Mutating a minibinder against a Burkholderia acetyltransferase

The binder covers a surface of strands, helices and a glycine-rich loop on a GNAT family N-acetyltransferase from Burkholderia. All structures here are computed rather than measured, so every effect on binding is a prediction.

The target sequence: MLIRVATLSDAIPLAELKRDTFRETFLHDGFGIDYPPNDLAAYEAETYSVETITGQLNDPQCRTWVAESGDGRLVGYAHVGPCKLPHPEVADGSGEIHQIYLRRGTQGTGAGRALFDSALEYLATERPGPVWLGVWSGNAKAIAFYEKAGFKRVGTYDFKVGDATDLEFIYRR

The starting binder, 77 residues long: ESRYEIIKRRLKNPEDRRRLEELYDENKGLLRGYFAGFDDEELDEFVDAFLENESAEAIFEWLEEKYGDDYLVALRR

Predicted structure:
Amino acid sequence: MLIRVATLSDAIPLAELKRDTFRETFLHDGFGIDYPPNDLAAYEAETYSVETITGQLNDPQCRTWVAESGDGRLVGYAHVGPCKLPHPEVADGSGEIHQIYLRRGTQGTGAGRALFDSALEYLATERPGPVWLGVWSGNAKAIAFYEKAGFKRVGTYDFKVGDATDLEFIYRR
Amino acid sequence: ESRYEIIKRRLKNPEDRRRLEELYDENKGLLRGYFAGFDDEELDEFVDAFLENESAEAIFEWLEEKYGDDYLVALRR
């Protein structure tokens, strides 16, 4: 398992990875959130377009790592950048872990820990101060991990896919 | 069909299904997190571990030993 910084040549496989891991995690055979089909399609077309991913990879305020298996397949990623959470204590220049995802079957390989540690190390160096993240309120396993890592719950916000709304918790360390 | 429903359907003995239902109902938030990350081989491995272990403690010890520090799932933004 190789953890590395993503490059522009990753844009297409990374767009696929982001869409696939979102689906595997949250949709019917994962956590089972049932989004209206048209709203989901619009969300995915905007969020996981190659153009959106290329913009993120070119943005000097953001950083993406990928986990690459021995056969070259991308099996996980982490994405960090400026904090966008709607909390009144978010200061200018604050950092956020925006996303950490793994494909099914990748858990227990060390990839998730390595992606998380890479993100934290980068933010500690480049954006001193609190590290922020948002997590879906129903993801008790992820919440337990972040609390064990020293994050504290300090708020909530709504995550929207069209008209569908998911309750998210705001965590800070 | 959720990962939980697939696991339940693979248990042939009604007593085992009832035991799984009780475990799941008492630990839903945590077990949903584990199950959401399973591929098909991991579903089978869990079914075997569940059948070999009668107590919740033993089942969670198995889960922690196999996955404990490494199944971060999903931040959304």

Each variant is made from, and compared with, the incumbent, the best design so far. Mutations are always in the binder.

Might the variant with S2→T and A36→V be expected to bind the target more poorly? No; it should bind better, and it becomes the incumbent. In helix 2, A36 touches the target's G30, while the larger V36 also reaches T25 and F31. Near the N-terminus, T2 still only grazes the target. Fuller nonpolar packing by valine is the likelier cause, though neither mutation is tested alone.

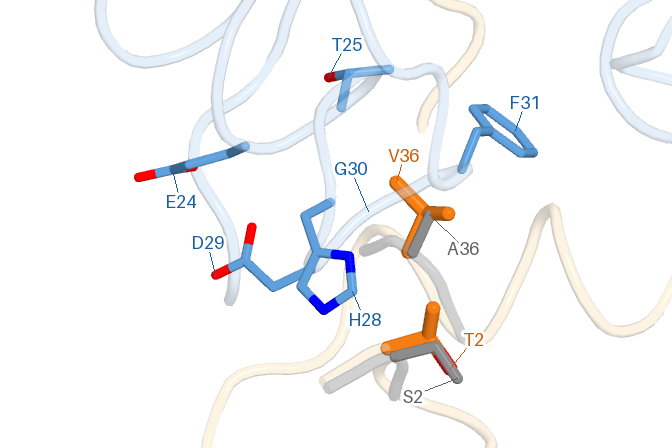
A36→V and S2→T near target T25, D29, G30 and F31, with old side chains gray, new ones orange and target residues blue. These views use one predicted model apiece and draw its polar contacts as dashes; some don't hold up in repeat predictions, and the text doesn't count them.

Predict how R3→K, R32→W, Y67→T and L75→V together shift affinity. Downward; it likely drops sharply. In the C-terminal tail, V75 stays in the hydrophobic pocket around the target's I97 and L133 but no longer reaches V135. K3 in helix 1 stops packing against target R104, W32 in helix 2 gives up a hydrogen bond to target F31, and T67 in helix 4 leaves target Q107. Any of these losses could contribute.

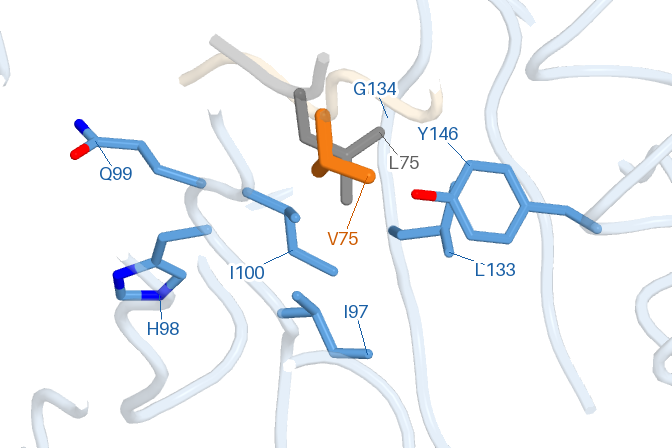
L75→V among target I97, I100, L133 and Y146.

True or false: the variant with F38→Y and Y67→L is predicted to bind less tightly than the incumbent. True, much less tightly. Loop residue F38 only skims the target's R104 and Q107, while Y67 rests against Q107. The variant has no reliable modelled placement, so contacts cannot explain the result.

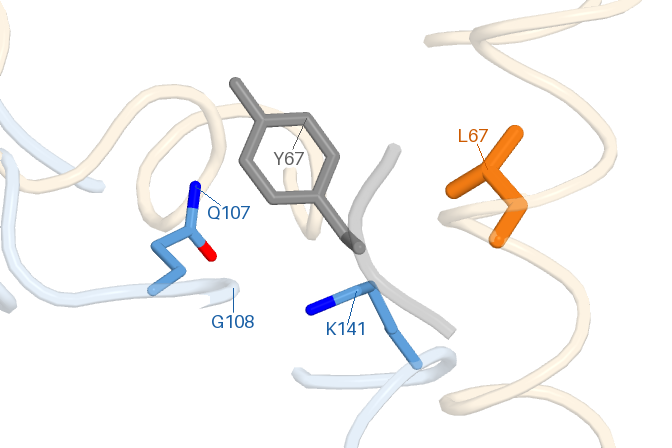
Y67→L near target Q107, G108 and K141, with the variant laid onto the incumbent's pose.

Assess whether the variant with V36→R and D69→P is likely to gain or lose affinity. It is likely to lose a great deal, and its position on the target is uncertain. Arginine puts a long, charged chain where valine fits snugly near the target's R104. Proline at the start of the tail removes D69's salt bridges to target R113 and K148. Either could be disruptive.

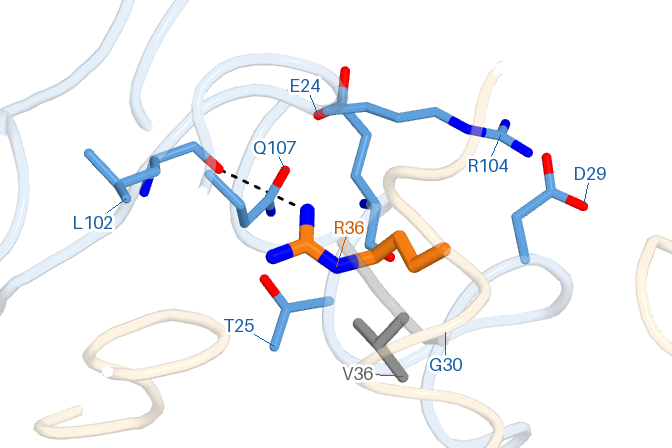
V36→R near target T25, G30 and R104.

Would you expect E1→Y with R3→F to destabilise the complex? Yes, it is likely destabilised. Y1 lacks the backbone hydrogen bond from E1 to the target's H28, and F3 finds no steady partner where R3 lay against target R104. Aromatic rings seem to find little to grip at this polar edge.

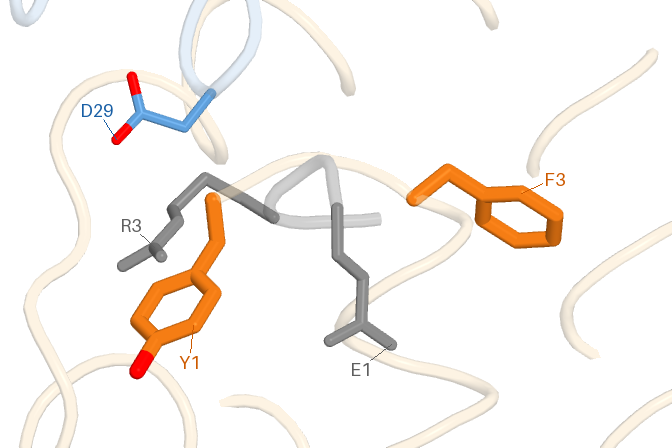
E1→Y and R3→F near target D29, with the old binder laid onto the new pose.

Might the variant with K66→A and Y71→R be expected to bind more poorly? Yes, poorer binding is expected. Position 66, in helix 4, hardly meets the target either way. In the tail, R71 keeps tyrosine's contacts with the target's K141 and F145 but loses Q107. A positive charge beside that lysine may be unfavorable.

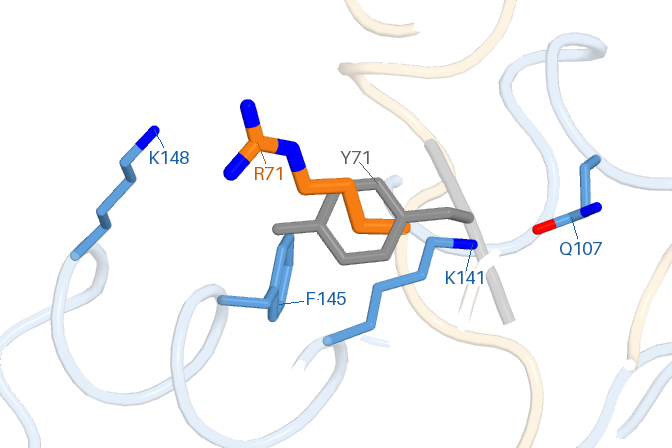
Y71→R near target Q107, K141 and F145.

Predict the direction in which E42→I with L72→K shifts affinity. Downward; it likely drops. In helix 3, I42 touches the target's G105 but cannot hydrogen-bond to it as glutamate does. In the tail, L72 nestles against target T25, L102 and Q107, whereas K72 forms a salt bridge with target E24 and sits near the like-charged R104. The new bridge apparently fails to repay the losses.

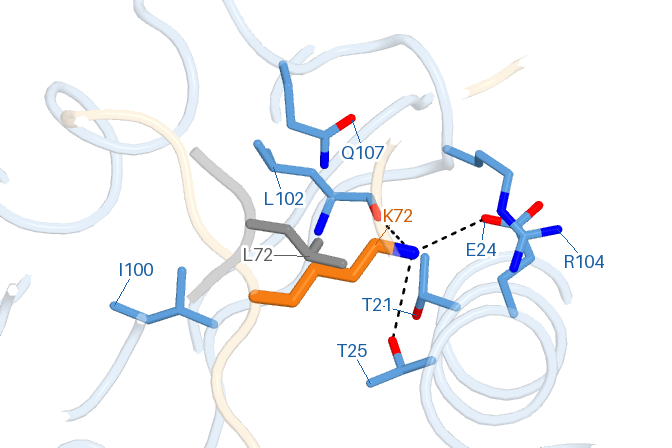
L72→K near target E24, T25, L102 and R104.

True or false: the variant with R3→H and L72→K should bind less tightly than the incumbent. True, far less tightly. H3 still touches the target's R104. K72 hydrogen-bonds to the backbone of target L102, this time without a bridge to E24, and loses leucine's packing against L102 and Q107. Losing that packing is a plausible cost in both lysine variants.

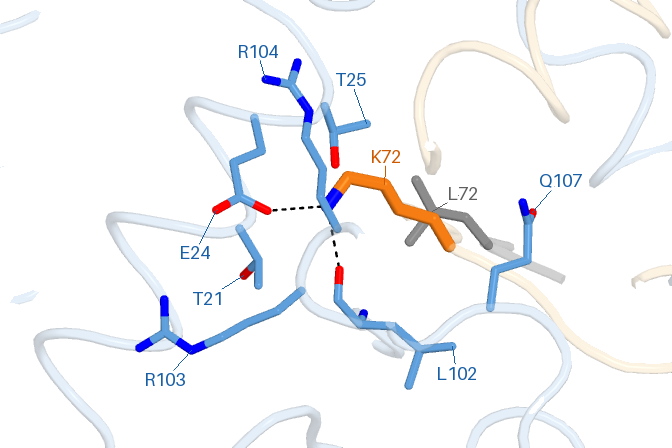
L72→K near target T25, L102 and Q107.

Assess whether the variant with E1→L and D70→N is likely to gain or lose affinity. It is likely to lose. In the tail, D70 hydrogen-bonds along the target's backbone from G108 to R113, where a loop runs into a helix, a classic seat for a negative charge. Neutral N70 abandons it for target Q107 and K141, which probably matters, although L1 also loses the bond to target H28.

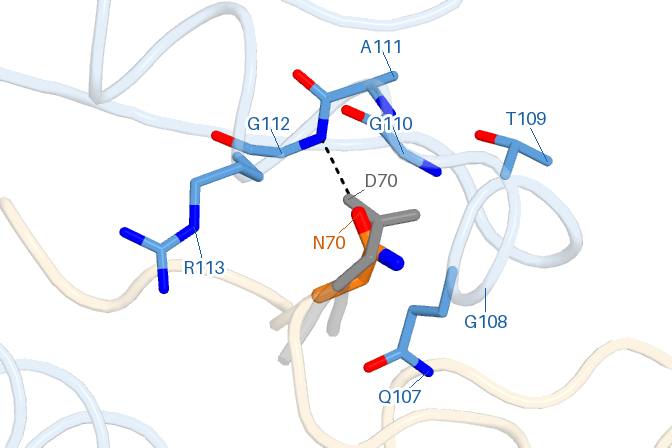
D70→N beside the target stretch from Q107 to R113.

Would you expect G33→Q with L72→H to destabilise the complex? Yes, it is likely destabilised severely. In helix 2, Q33 adds a hydrogen bond to the target's N139 where glycine made little contact. H72 stays against target L102 and adds hydrogen bonds to it and T25. These gains do not explain the result, though burying polar groups may cost more than their bonds return.

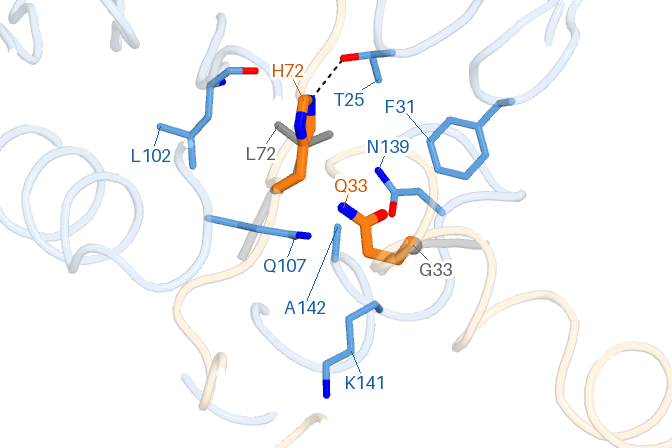
L72→H and G33→Q near target T25, L102, N139 and K141.

Might the variant with E1→F, L30→A, Y67→I and D70→A be expected to bind more poorly? Yes, much poorer binding is expected, with no dependable binding arrangement. A70 cannot make aspartate's side-chain bonds, and A30 in helix 2 trims a leucine that touches the target's A140 and K141. With the residues contacting target H28 and Q107 also replaced, no single cause stands out.

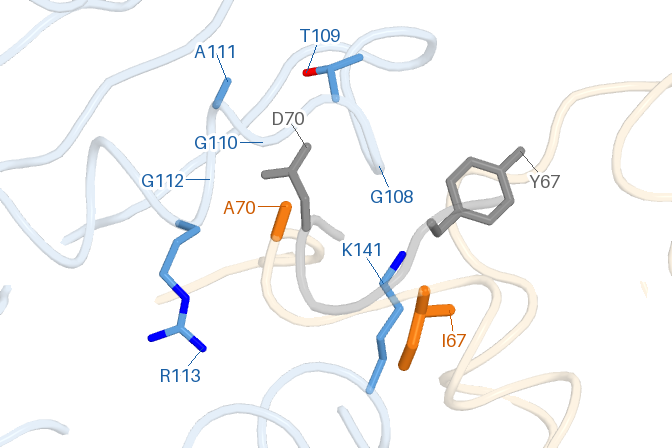
D70→A and Y67→I near target G108 to R113 and K141.

Predict the direction in which E42→R with L75→R shifts affinity. Upward; it likely rises, and this variant becomes the incumbent. R42 hydrogen-bonds to the backbone of the target's Q107 as well as G105. R75 leaves leucine's hydrophobic pocket and forms a salt bridge with target E96, beside H98 and G134. The tail seems able to rearrange to give the charge a partner, but either arginine could supply the gain.

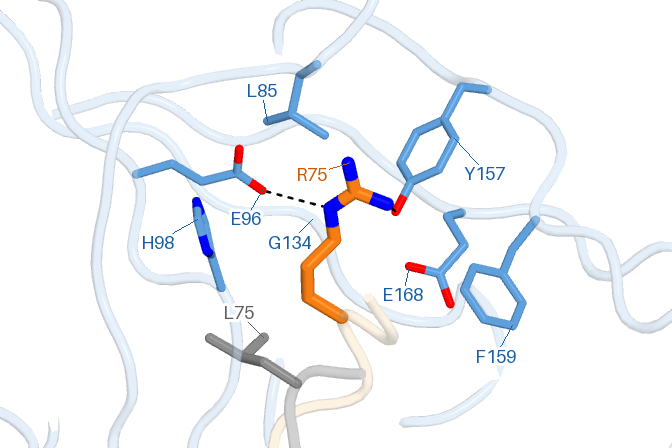
L75→R near target E96, H98 and G134.

True or false: the variant with Y71→N, A74→V, R76→S and R77→Q should bind less tightly than the incumbent. False; it is predicted to bind more tightly, and it takes over as incumbent. A74 touches only the target's F26, but V74 fills the pocket L75 once held, against I97, I100, L133 and Y146. S76 trades contact with target F159 for hydrogen bonds to H98 and Q99, and Q77 moves from target K84 to F159 and K160. N71 surrenders tyrosine's packing around target F116 and F145. Meanwhile R75 now pairs with target D166 and E168, so the gain may come from reseating the whole tail.

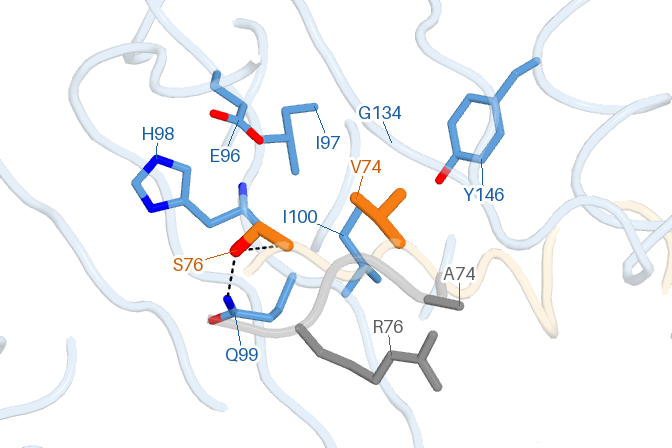
R76→S and A74→V near target I97, H98, Q99, I100 and Y146.

Assess whether the variant with G37→S and D39→Q is likely to gain or lose affinity. It is likely to lose heavily. At the end of helix 2, S37 keeps glycine's backbone bond to the target's G105 and adds contact with Q107. In the following loop, Q39 adds a bond to the backbone of target R104. These contacts leave the drop unexplained, though losing glycine's flexibility or the negative charge near R104 may matter.

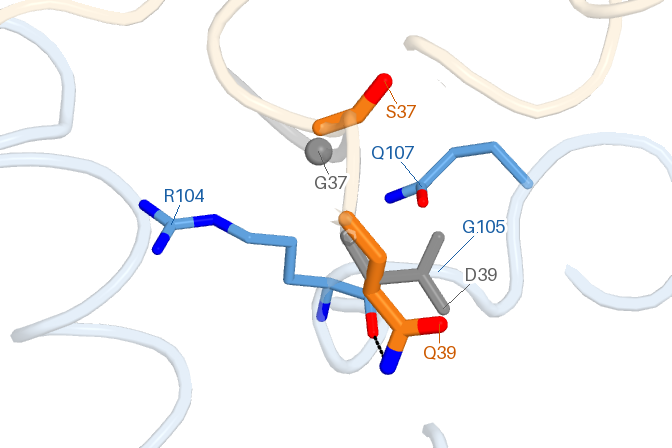
G37→S and D39→Q beside target R104, G105 and Q107.

Would you expect D39→T with L72→V to destabilise the complex? Yes, it is likely destabilised. T39 keeps the target's R104 but loses G105, and again the charge is gone. L72 now lies against target G112, F145 and Y146, and the shorter V72 exchanges Y146 for I100, perhaps fitting less well.

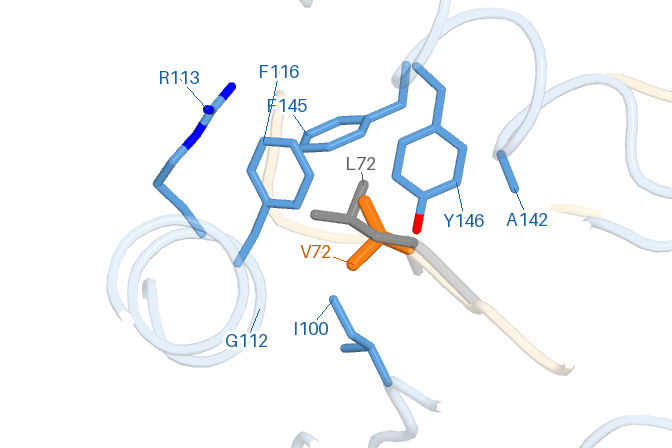
L72→V near target I100, G112, F145 and Y146.

Might the variant with R42→E, R75→L, S76→R and Q77→R be expected to bind more poorly? Yes, far poorer binding is expected. E42 loses the hydrogen bonds to the target's G105 and Q107. L75 scarcely touches the target, whereas R75 lies among its F26, Y101, W136 and F159. R76 takes over the salt bridges to target D166 and E168, but serine's bonds to H98 and glutamine's to K160 disappear. Keeping those bridges is apparently not enough.

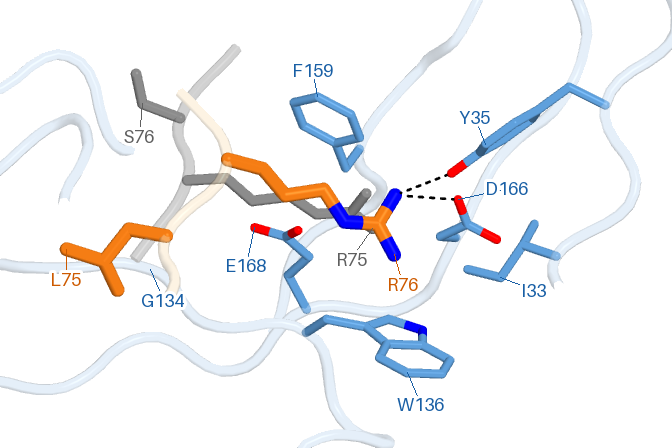
R75→L and S76→R near target Y35, W136, F159, D166 and E168.

Predict the direction in which T2→F with Y34→W shifts affinity. Downward; it likely drops. F2 meets the target's D29, a poor partner for a nonpolar ring, and W34 in helix 2 touches target K141 just as tyrosine does. Nearby, binder L30 loses K141, so the extra bulk may disturb the fit.

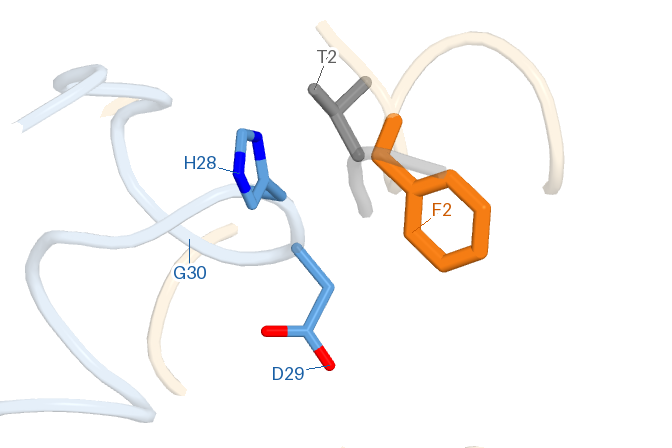
T2→F near target H28, D29 and G30.

The best design carries S2→T, A36→V, E42→R, Y71→N, A74→V, L75→R, R76→S and R77→Q. It is predicted to bind far better than the start, with a confidently modelled interface.

Its sequence: ETRYEIIKRRLKNPEDRRRLEELYDENKGLLRGYFVGFDDERLDEFVDAFLENESAEAIFEWLEEKYGDDNLVVRSQ

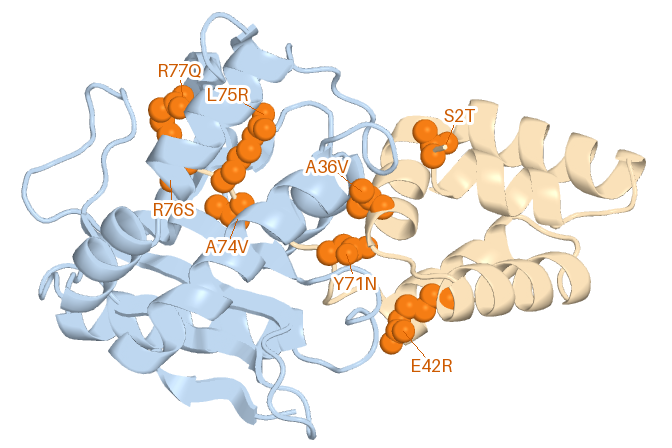
The final complex, with the target pale blue, the binder pale orange and side chains that differ from the start as orange spheres.

The predictions favor a binder whose tail carries much of the interface. They favor leucine at 72 against the target's F145 and Y146, valine at 74 in the pocket by I97 and L133, and arginine at 75 among aromatic rings and paired with D166 and E168. Small or neutral polar residues at 76 and 77 bond to the target's strands. Aspartates at 69 and 70 suit target R113 and the backbone before it. Around the glycine-rich loop, the favored binder residues are V36, G37, D39, R42 and Y67, with R3 reaching target D29.

The predictions discourage aromatic rings at the N-terminus, polar or shorter residues at 72, and removing the ring at 67 or the negative charges at 39, 69 and 70. Because every variant combines mutations, these preferences remain inferences, and added hydrogen bonds or salt bridges alone do not assure better predicted binding.